Student: What is the target?

Tutor: It is a secreted protein from an Actinomycetes bacterium, or possibly one domain of that protein. The site is mostly helical surface, plus some loop at the end of the chain.

Student: Here is the target sequence: MNRRITSTLIVSALIASTTLAGCSSKADPSAMRSECSKIADILGVVLEDLTTINDGLGQLDVSQFTERRNNLQDQQTKLSALDITDGILANDVKNMSGALQVVIDDLGRIAKDGPDAISSTASDIDKLTATAERVTGSCL

And here is the starting design, a 68-residue minibinder: DEEDEEFEELRKKIKKYYERLIEGELSDEEIEELEELLKKGPDYYGPFAPRLHFTRNKNGRIILRFRR

Predicted structure:
């Protein structure tokens, strides 16, 4: 005896999917070469700044955080301007851009409201590092 | 093509070592080997791999760096 009336699923109207020629799994090596080269330039600066920020967090010395934040914002602008054609790399970069913005915002809060955000900043840097590791892997 | 096949084998080895590095599973000797493989770049995407190198911080955590 069952009265199993499954909750009615909301049937979304399907939009006819437009199949773009992006179904190929092979990236265009020339485009990927250019995109990954620019990403390496951005990551080189970002990762150096994170080293400085982590050192400052460990020493409770926030004196460089405004300068590092401004530099990270410059890299975020460059990252957002990239025209990435590979869908996997584009998704990885989007995730890294989001994690980078969180760290930028953390540094802004430290400058504005004082050091109460210091503990969450270390965790957010770890998350950013993980996304950078994924982006790096997609360029190998 | 033999050159394409050689690059695919190098790329696969690099990716396997890199995945183990991220999981914290590589010895210092294996990290040096990975860096030597990366120096052989380019891979499919050009001079990304030769710029990548790794250092350890004071806590022993691996830090990614890119040569300018």
């Amino acid at each position: 005896m069952n009265r199993r009336i499954t909750s009615t699923l909301i049937v979304s109207a399907l939009i006819a999917s437009t199949t773009l020629a992006g179904c190929s799994s092979k990236a265009d090596p020339s485009a990927m070469r250019s995109e990954c080269s620019k990403i390496a330039d951005i990551l080189g600066v970002v990762l150096e700044d994170l080293t400085t920020i982590n050192d400052g967090l460990g020493q409770l010395d926030v004196s460089q955080f405004t300068e590092r934040r401004n530099n990270l914002q410059d890299q975020q602008t460059k990252l957002s301007a990239l025209d990435i054609t590979d869908g996997i790399l584009a998704n990885d970069v989007k995730n890294m851009s989001g994690a980078l913005q969180v760290v930028i915002d953390d540094l802004g809060r430290i400058a504005k409201d004082g050091p109460d955000a210091i503990s969450s900043t270390a965790s957010d840097i770890d998350k950013l590092t993980a996304t950078a590791e994924r982006v790096t892997g997609s360029c190998l | 093509d033999e050159e394409d096949e050689e690059f695919e084998e190098l790329r696969k080895k690099i990716k396997k070592y890199y995945e183990r590095l991220i999981e914290g599973e590589l010895s210092d000797e294996e990290i040096e080997e990975l860096e030597e493989l990366l120096k052989k770049g380019p891979d499919y995407y050009g001079p990304f791999a030769p710029r990548l190198h790794f250092t350890r911080n004071k806590n022993g955590r691996i830090i990614l760096r890119f040569r300018r």

How should I read the results?

Tutor: Every structure and outcome here is a computed prediction, untested by experiment. Each mutant is compared with the template, meaning the best design so far, which is initially the starting design.

Student: Suppose I say that the binder edits Leu38Met/Tyr44Ile would impair predicted recognition of the target. True?

Tutor: True, it is impaired. In the binder's second helix, Leu38 only grazes target Leu140, and Tyr44 grazes target Pro29 and Arg33. Met38 now rests against Leu140, while Ile44 meets Pro29 and makes a backbone hydrogen bond to Arg33. Binder Tyr45 also gains target Cys36. However, binder Ile14 and Phe48 both lose Leu140, which may outweigh those gains.

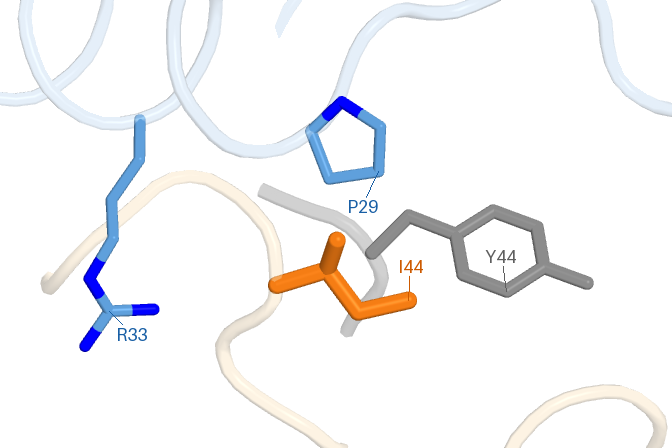
Binder edit Tyr44Ile beside target Pro29 and Arg33, with the old side chain gray, the new one orange and target residues blue. Here and below, any dashes link polar atoms that lie close in one sampled model; only those that persist from model to model count as bonds in the text.

Student: Is Asp43Phe/Phe48Leu expected to enhance or reduce affinity?

Tutor: It is expected to reduce it sharply, and no reliable binding position emerges. Asp43 has no stable target contact, but Phe48, in the third helix, lies against target Cys36, Ala40, Thr136, Cys139 and Leu140. Leucine may fill that largely nonpolar patch poorly, though either edit could contribute.

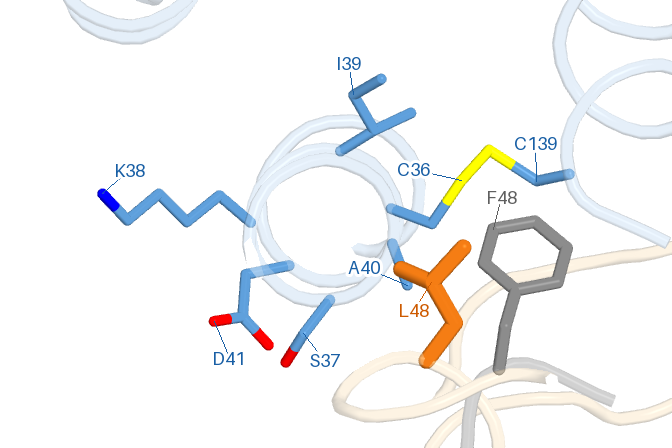
Phe48Leu overlaid on the template's pose, near target Cys36, Ala40 and Cys139.

Student: Does Arg11Trp/Leu38Phe make the binder less effective in the predictions?

Tutor: Yes, far less, and its placement becomes uncertain. Arg11, in the first helix, touches target Leu140 and hydrogen-bonds to its backbone. This mutant removes that charge and puts bulky rings at two positions near Leu140, so I cannot separate their effects.

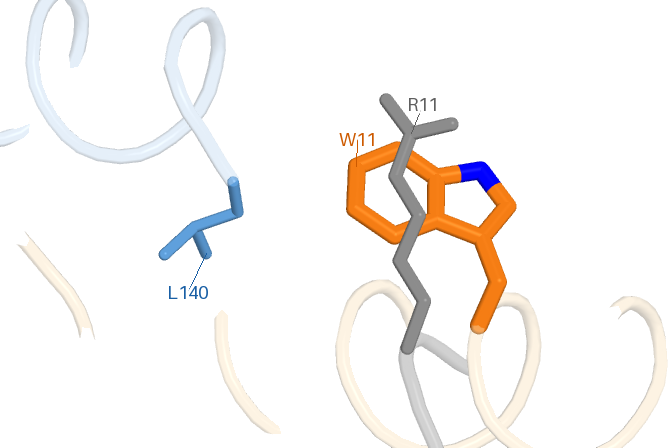
Arg11Trp beside target Leu140.

Student: Arg51Asn would impair predicted recognition. Is that true?

Tutor: True, recognition suffers. Arg51, in the third helix, lies against target Ala40 and forms a salt bridge with Asp41. The short, neutral asparagine keeps no lasting target contact, and binder Phe48 loses Leu140 too. Reach and positive charge probably both matter here.

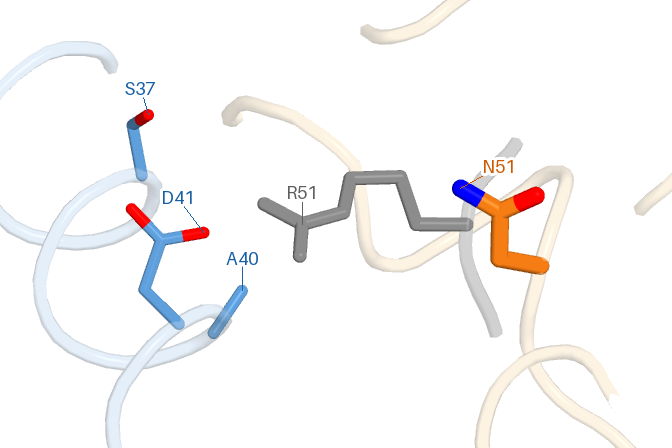
Arg51Asn near target Ser37, Ala40 and Asp41.

Student: Should Lys15Glu raise or lower predicted affinity?

Tutor: It lowers it greatly, leaving no dependable pose. Lys15, in the first helix, leans on target Leu140. That residue ends the modelled chain, so its terminal carboxylate may welcome lysine and repel glutamate, although that is an inference.

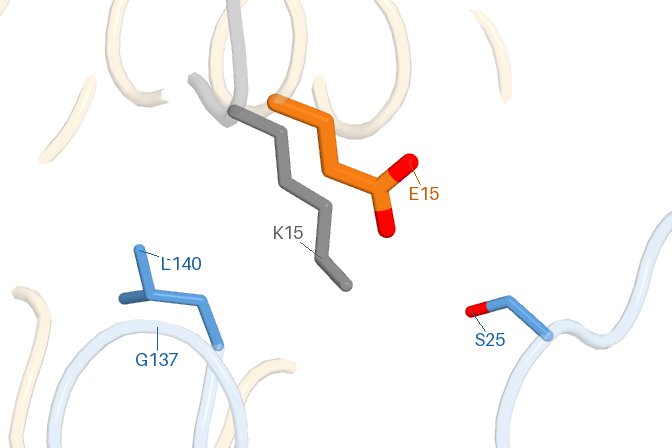
Lys15Glu near target Gly137 and Leu140.

Student: Is the binder predicted to be less effective with Lys15Phe/Tyr45Val?

Tutor: Yes, much less, with no convincing arrangement on the target. Lys15 and the second helix's Tyr45 both contact target Leu140. One loses its charge and the other its ring, and either change could disrupt the enclosure around that leucine.

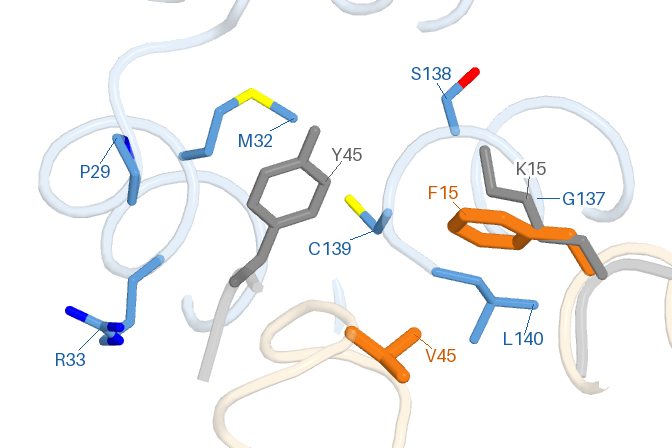
Lys15Phe/Tyr45Val overlaid on the template's pose, near target Arg33, Cys139 and Leu140.

Student: True or false: Arg11Leu would weaken modelled recognition.

Tutor: True, severely, and the binder has no trustworthy placement. Leucine offers a nonpolar surface for target Leu140, but neither arginine's charge nor its hydrogen bond. Since this edit stands alone, it suggests that hydrophobic contact is not enough at position 11.

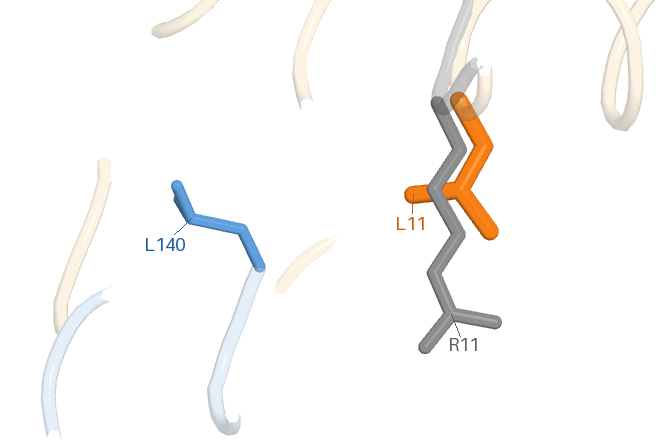
Arg11Leu overlaid on the template's pose, beside target Leu140.

Student: Is Ile22Tyr expected to help or hurt affinity?

Tutor: It is expected to hurt badly, and the pose becomes unreliable. Ile22, in the first helix, sits against target Glu133. A long aromatic side chain may simply not fit there.

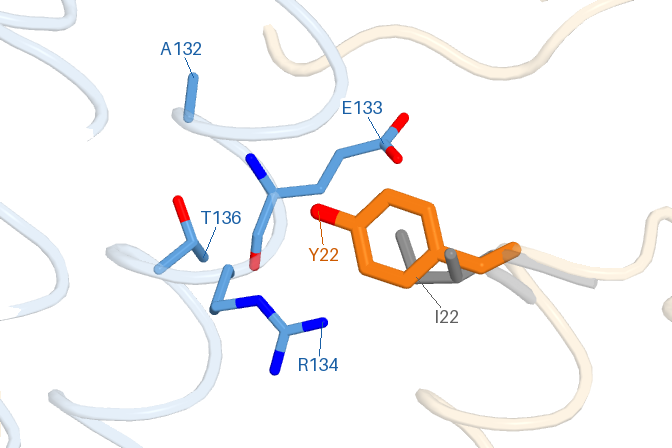
Ile22Tyr overlaid on the template's pose, near target Ala132, Glu133 and Thr136.

Student: Does Tyr45Trp leave the binder less effective in the model?

Tutor: Yes, far less, with no clear way to dock. Tryptophan is still aromatic, but its larger double ring may crowd the space where Tyr45 meets target Leu140.

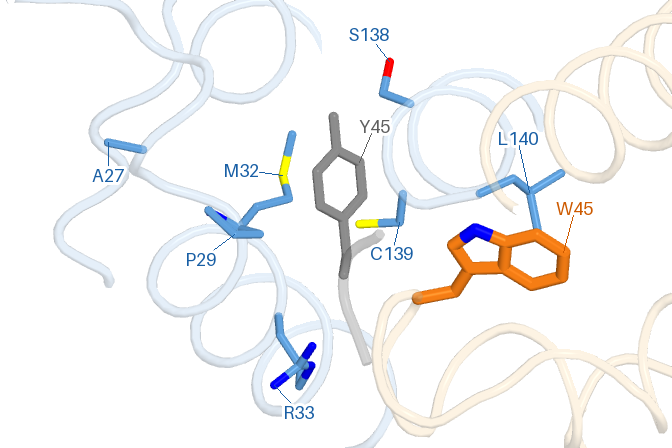
Tyr45Trp near target Arg33, Cys139 and Leu140.

Student: Say I claim that Tyr45Phe/Phe48Leu would impair predicted recognition. True?

Tutor: True, it declines, although a pose survives. Phe45 gives up target Leu140 and only brushes Cys139. Leu48 keeps Ala40 and Cys139 but loses Cys36, Thr136 and Leu140. Binder Ile14 and Lys15 also let go of Leu140. The cluster around that leucine loosens, though neither edit can be singled out.

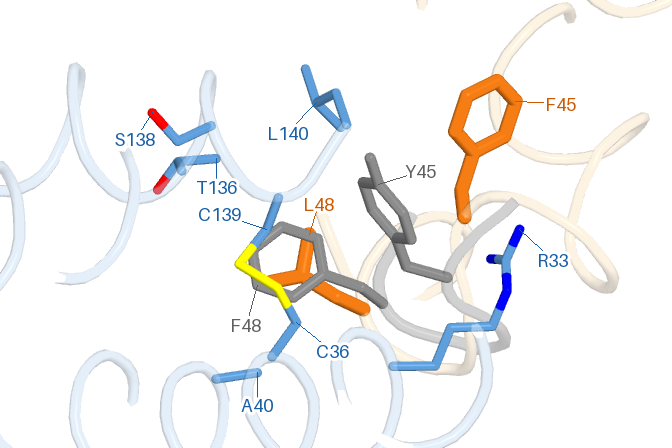
Tyr45Phe/Phe48Leu near target Cys36, Ala40, Cys139 and Leu140.

Student: Which way is Arg11Gln/Arg61Tyr expected to move affinity?

Tutor: Steeply down, and the complex is no longer predicted with confidence. Arg61, in the second strand, forms a salt bridge with target Asp126, which tyrosine cannot do. Glutamine can still donate hydrogen bonds but lacks Arg11's charge near Leu140. Either lost charge might be responsible.

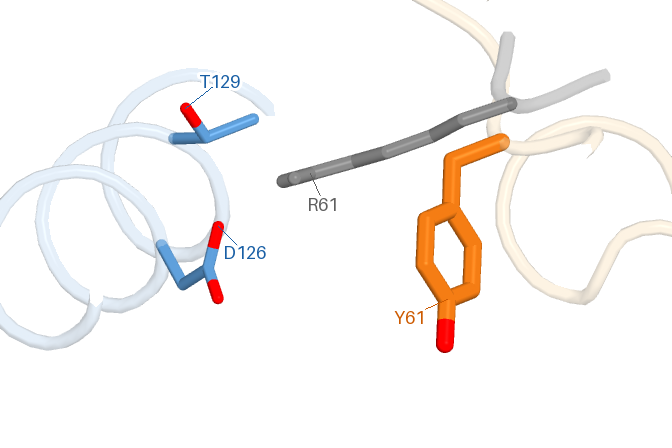
Arg61Tyr overlaid on the template's pose, near target Asp126 and Thr129.

Student: Does Phe48Tyr/Arg51Leu render the binder less effective, as modelled?

Tutor: Yes, by a wide margin, and the binder shifts. Tyr48 gains a hydrogen bond to the backbone of target Cys36 but loses Leu140. Leu51 meets Leu43 instead of Ala40 and Asp41. In the binder's strands, Leu52 and Leu64 lose Thr136, and Phe66 loses Ala40. The new hydrogen bond apparently cannot repay the lost salt bridge and packing.

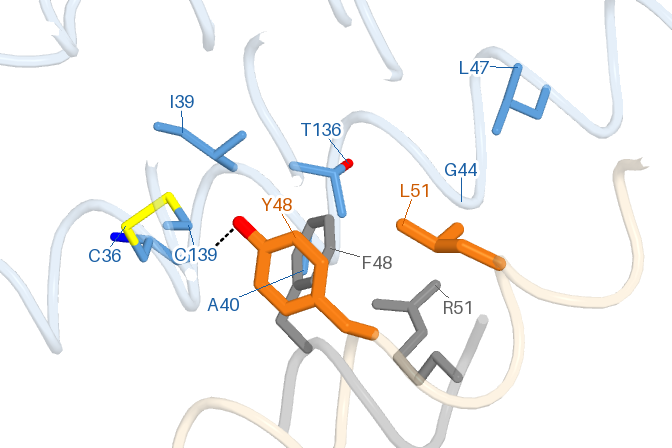
Phe48Tyr/Arg51Leu with the old binder laid onto the new pose, near target Cys36, Ala40 and Thr136.

Student: Arg11Lys/Pro42Ile would impair predicted recognition. True?

Tutor: Not true; recognition improves, and this mutant becomes the template. Lys11 loses the hydrogen bond and only skims target Leu140. Position 42, in the second helix, has no stable target contact before or after, while binder Arg51 adds packing against Asp41.

These contacts do not really explain the gain. Replacing proline might steady the helix, but neither edit is tested alone. Lysine is the only replacement at position 11 that stays positive, so charge may matter more than the hydrogen bond.

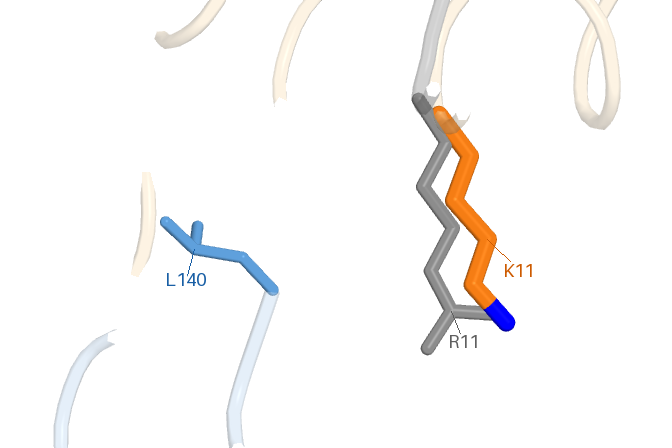
Arg11Lys beside target Leu140.

Student: On this template, is Tyr45Ile/Phe48Tyr expected to enhance or reduce affinity?

Tutor: To reduce it greatly, with no credible pose. Isoleucine removes the ring that meets target Leu140, and Tyr48 brings a hydroxyl to the largely nonpolar patch around Cys36 and Cys139. Every mutant altering either position has fared worse, though position 48 is never changed alone.

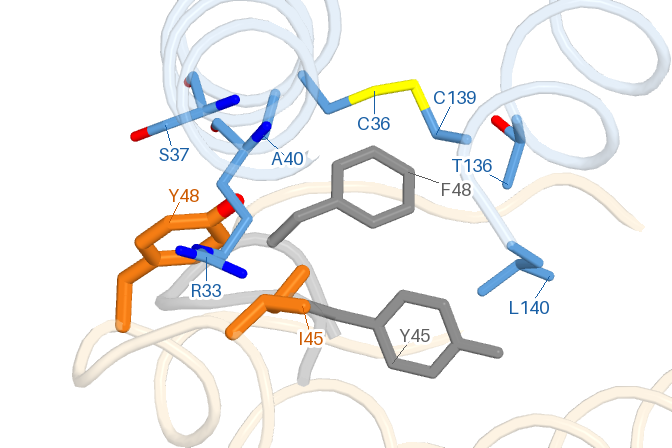
Tyr45Ile/Phe48Tyr overlaid on the template's pose, near target Cys36, Cys139 and Leu140.

Student: Would Leu52Phe make the binder less effective in the predictions?

Tutor: Yes, much less, and its position is left unresolved. In this template Leu52, in the first strand, nestles against target Thr136 and Leu140. Phenylalanine is also hydrophobic, so its size or flat shape is the likely problem.

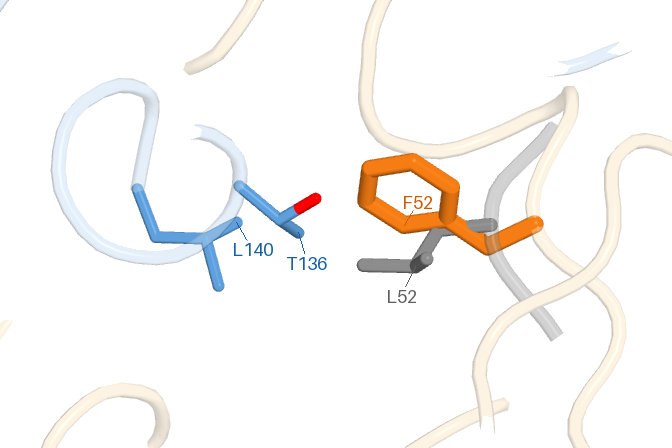
Leu52Phe overlaid on the template's pose, beside target Thr136 and Leu140.

Student: Tyr18Phe would damage modelled recognition. Is that so?

Tutor: It is, heavily, and no firm pose remains. Tyr18, in the first helix, lies against target Thr136, Gly137 and Leu140 and hydrogen-bonds to the backbone of Glu133. Phenylalanine lacks only the hydroxyl, which points to that hydrogen bond as an anchor.

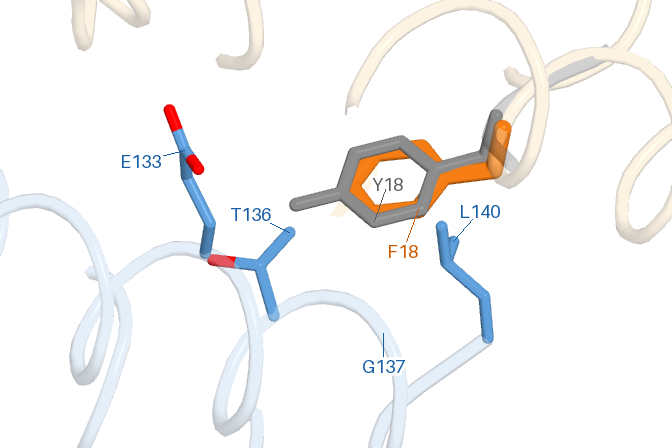
Tyr18Phe overlaid on the template's pose, near target Glu133, Thr136, Gly137 and Leu140.

Student: Is Ile22Val expected to strengthen or weaken binding?

Tutor: Neither; it is predicted to perform about the same, so the template keeps Ile22. Valine preserves the contact with target Glu133. Taken with the tyrosine result, this suggests that a compact, branched side chain suits the position.

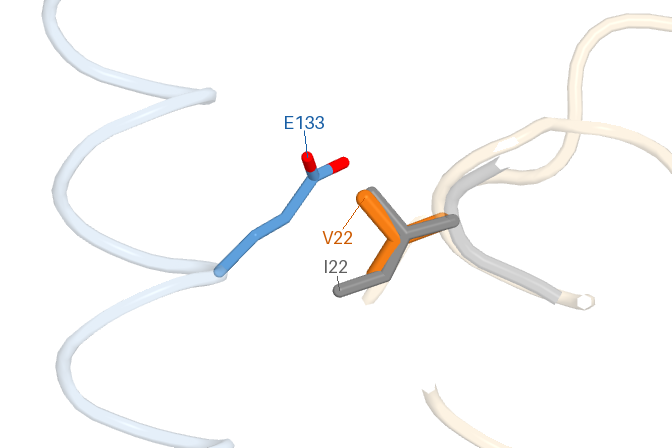
Ile22Val beside target Glu133.

Student: Does Pro47Asp make the binder less effective, according to the model?

Tutor: No, more effective, and the edit is kept. Pro47, in the third helix, makes only glancing contact with target Ser37, whereas Asp47 hydrogen-bonds to it. Binder Arg51 loses its extra packing on Asp41 but retains the salt bridge. Giving the serine a polar partner plausibly explains the gain.

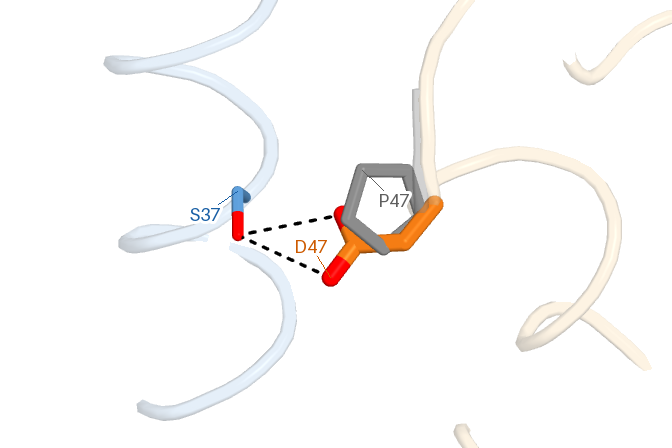
Pro47Asp beside target Ser37.

Student: Which design is best overall?

Tutor: The one carrying Arg11Lys/Pro42Ile/Pro47Asp. It is predicted to be far better than the start, with a confidently modelled interface. Its sequence is: DEEDEEFEELKKKIKKYYERLIEGELSDEEIEELEELLKKGIDYYGDFAPRLHFTRNKNGRIILRFRR

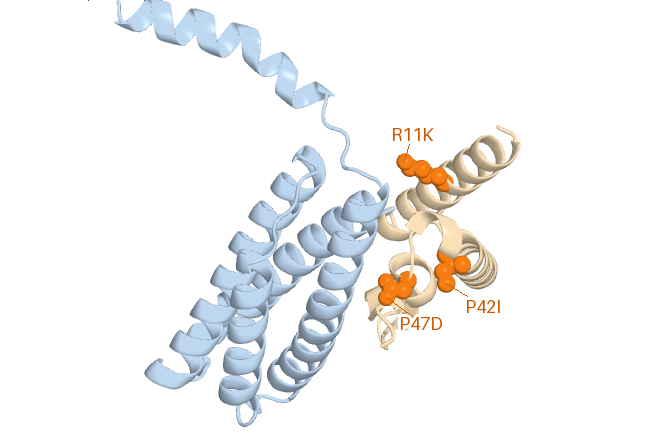
The final complex, with the target pale blue, the binder pale orange and the side chains that differ from the start as orange spheres.

Student: So what does this target want from a binder?

Tutor: The predictions favor a close fit around target Leu140 and Thr136. Binder Ile14, Lys15, Tyr18, Tyr45, Phe48 and Leu52 surround Leu140, with Phe48 reaching across to Cys36, Ala40 and Cys139. They favor tyrosine with its hydroxyl at 18, tyrosine at 45, phenylalanine at 48, leucine at 52, and isoleucine or valine at 22. Binder Leu64 and Phe66 extend the packing along the target's helices, but neither is varied.

Around that core, they favor matched polar partners: binder Arg51 for target Asp41, Asp47 for Ser37 and, less certainly, Arg61 for Asp126. Positive side chains appear preferred at binder positions 11 and 15, although Lys11 ends up near the like charge of target Lys26. The changes to avoid are larger rings at 22, 45 or 52, removal of those positive charges, and new contacts that come at the cost of the hold on Leu140.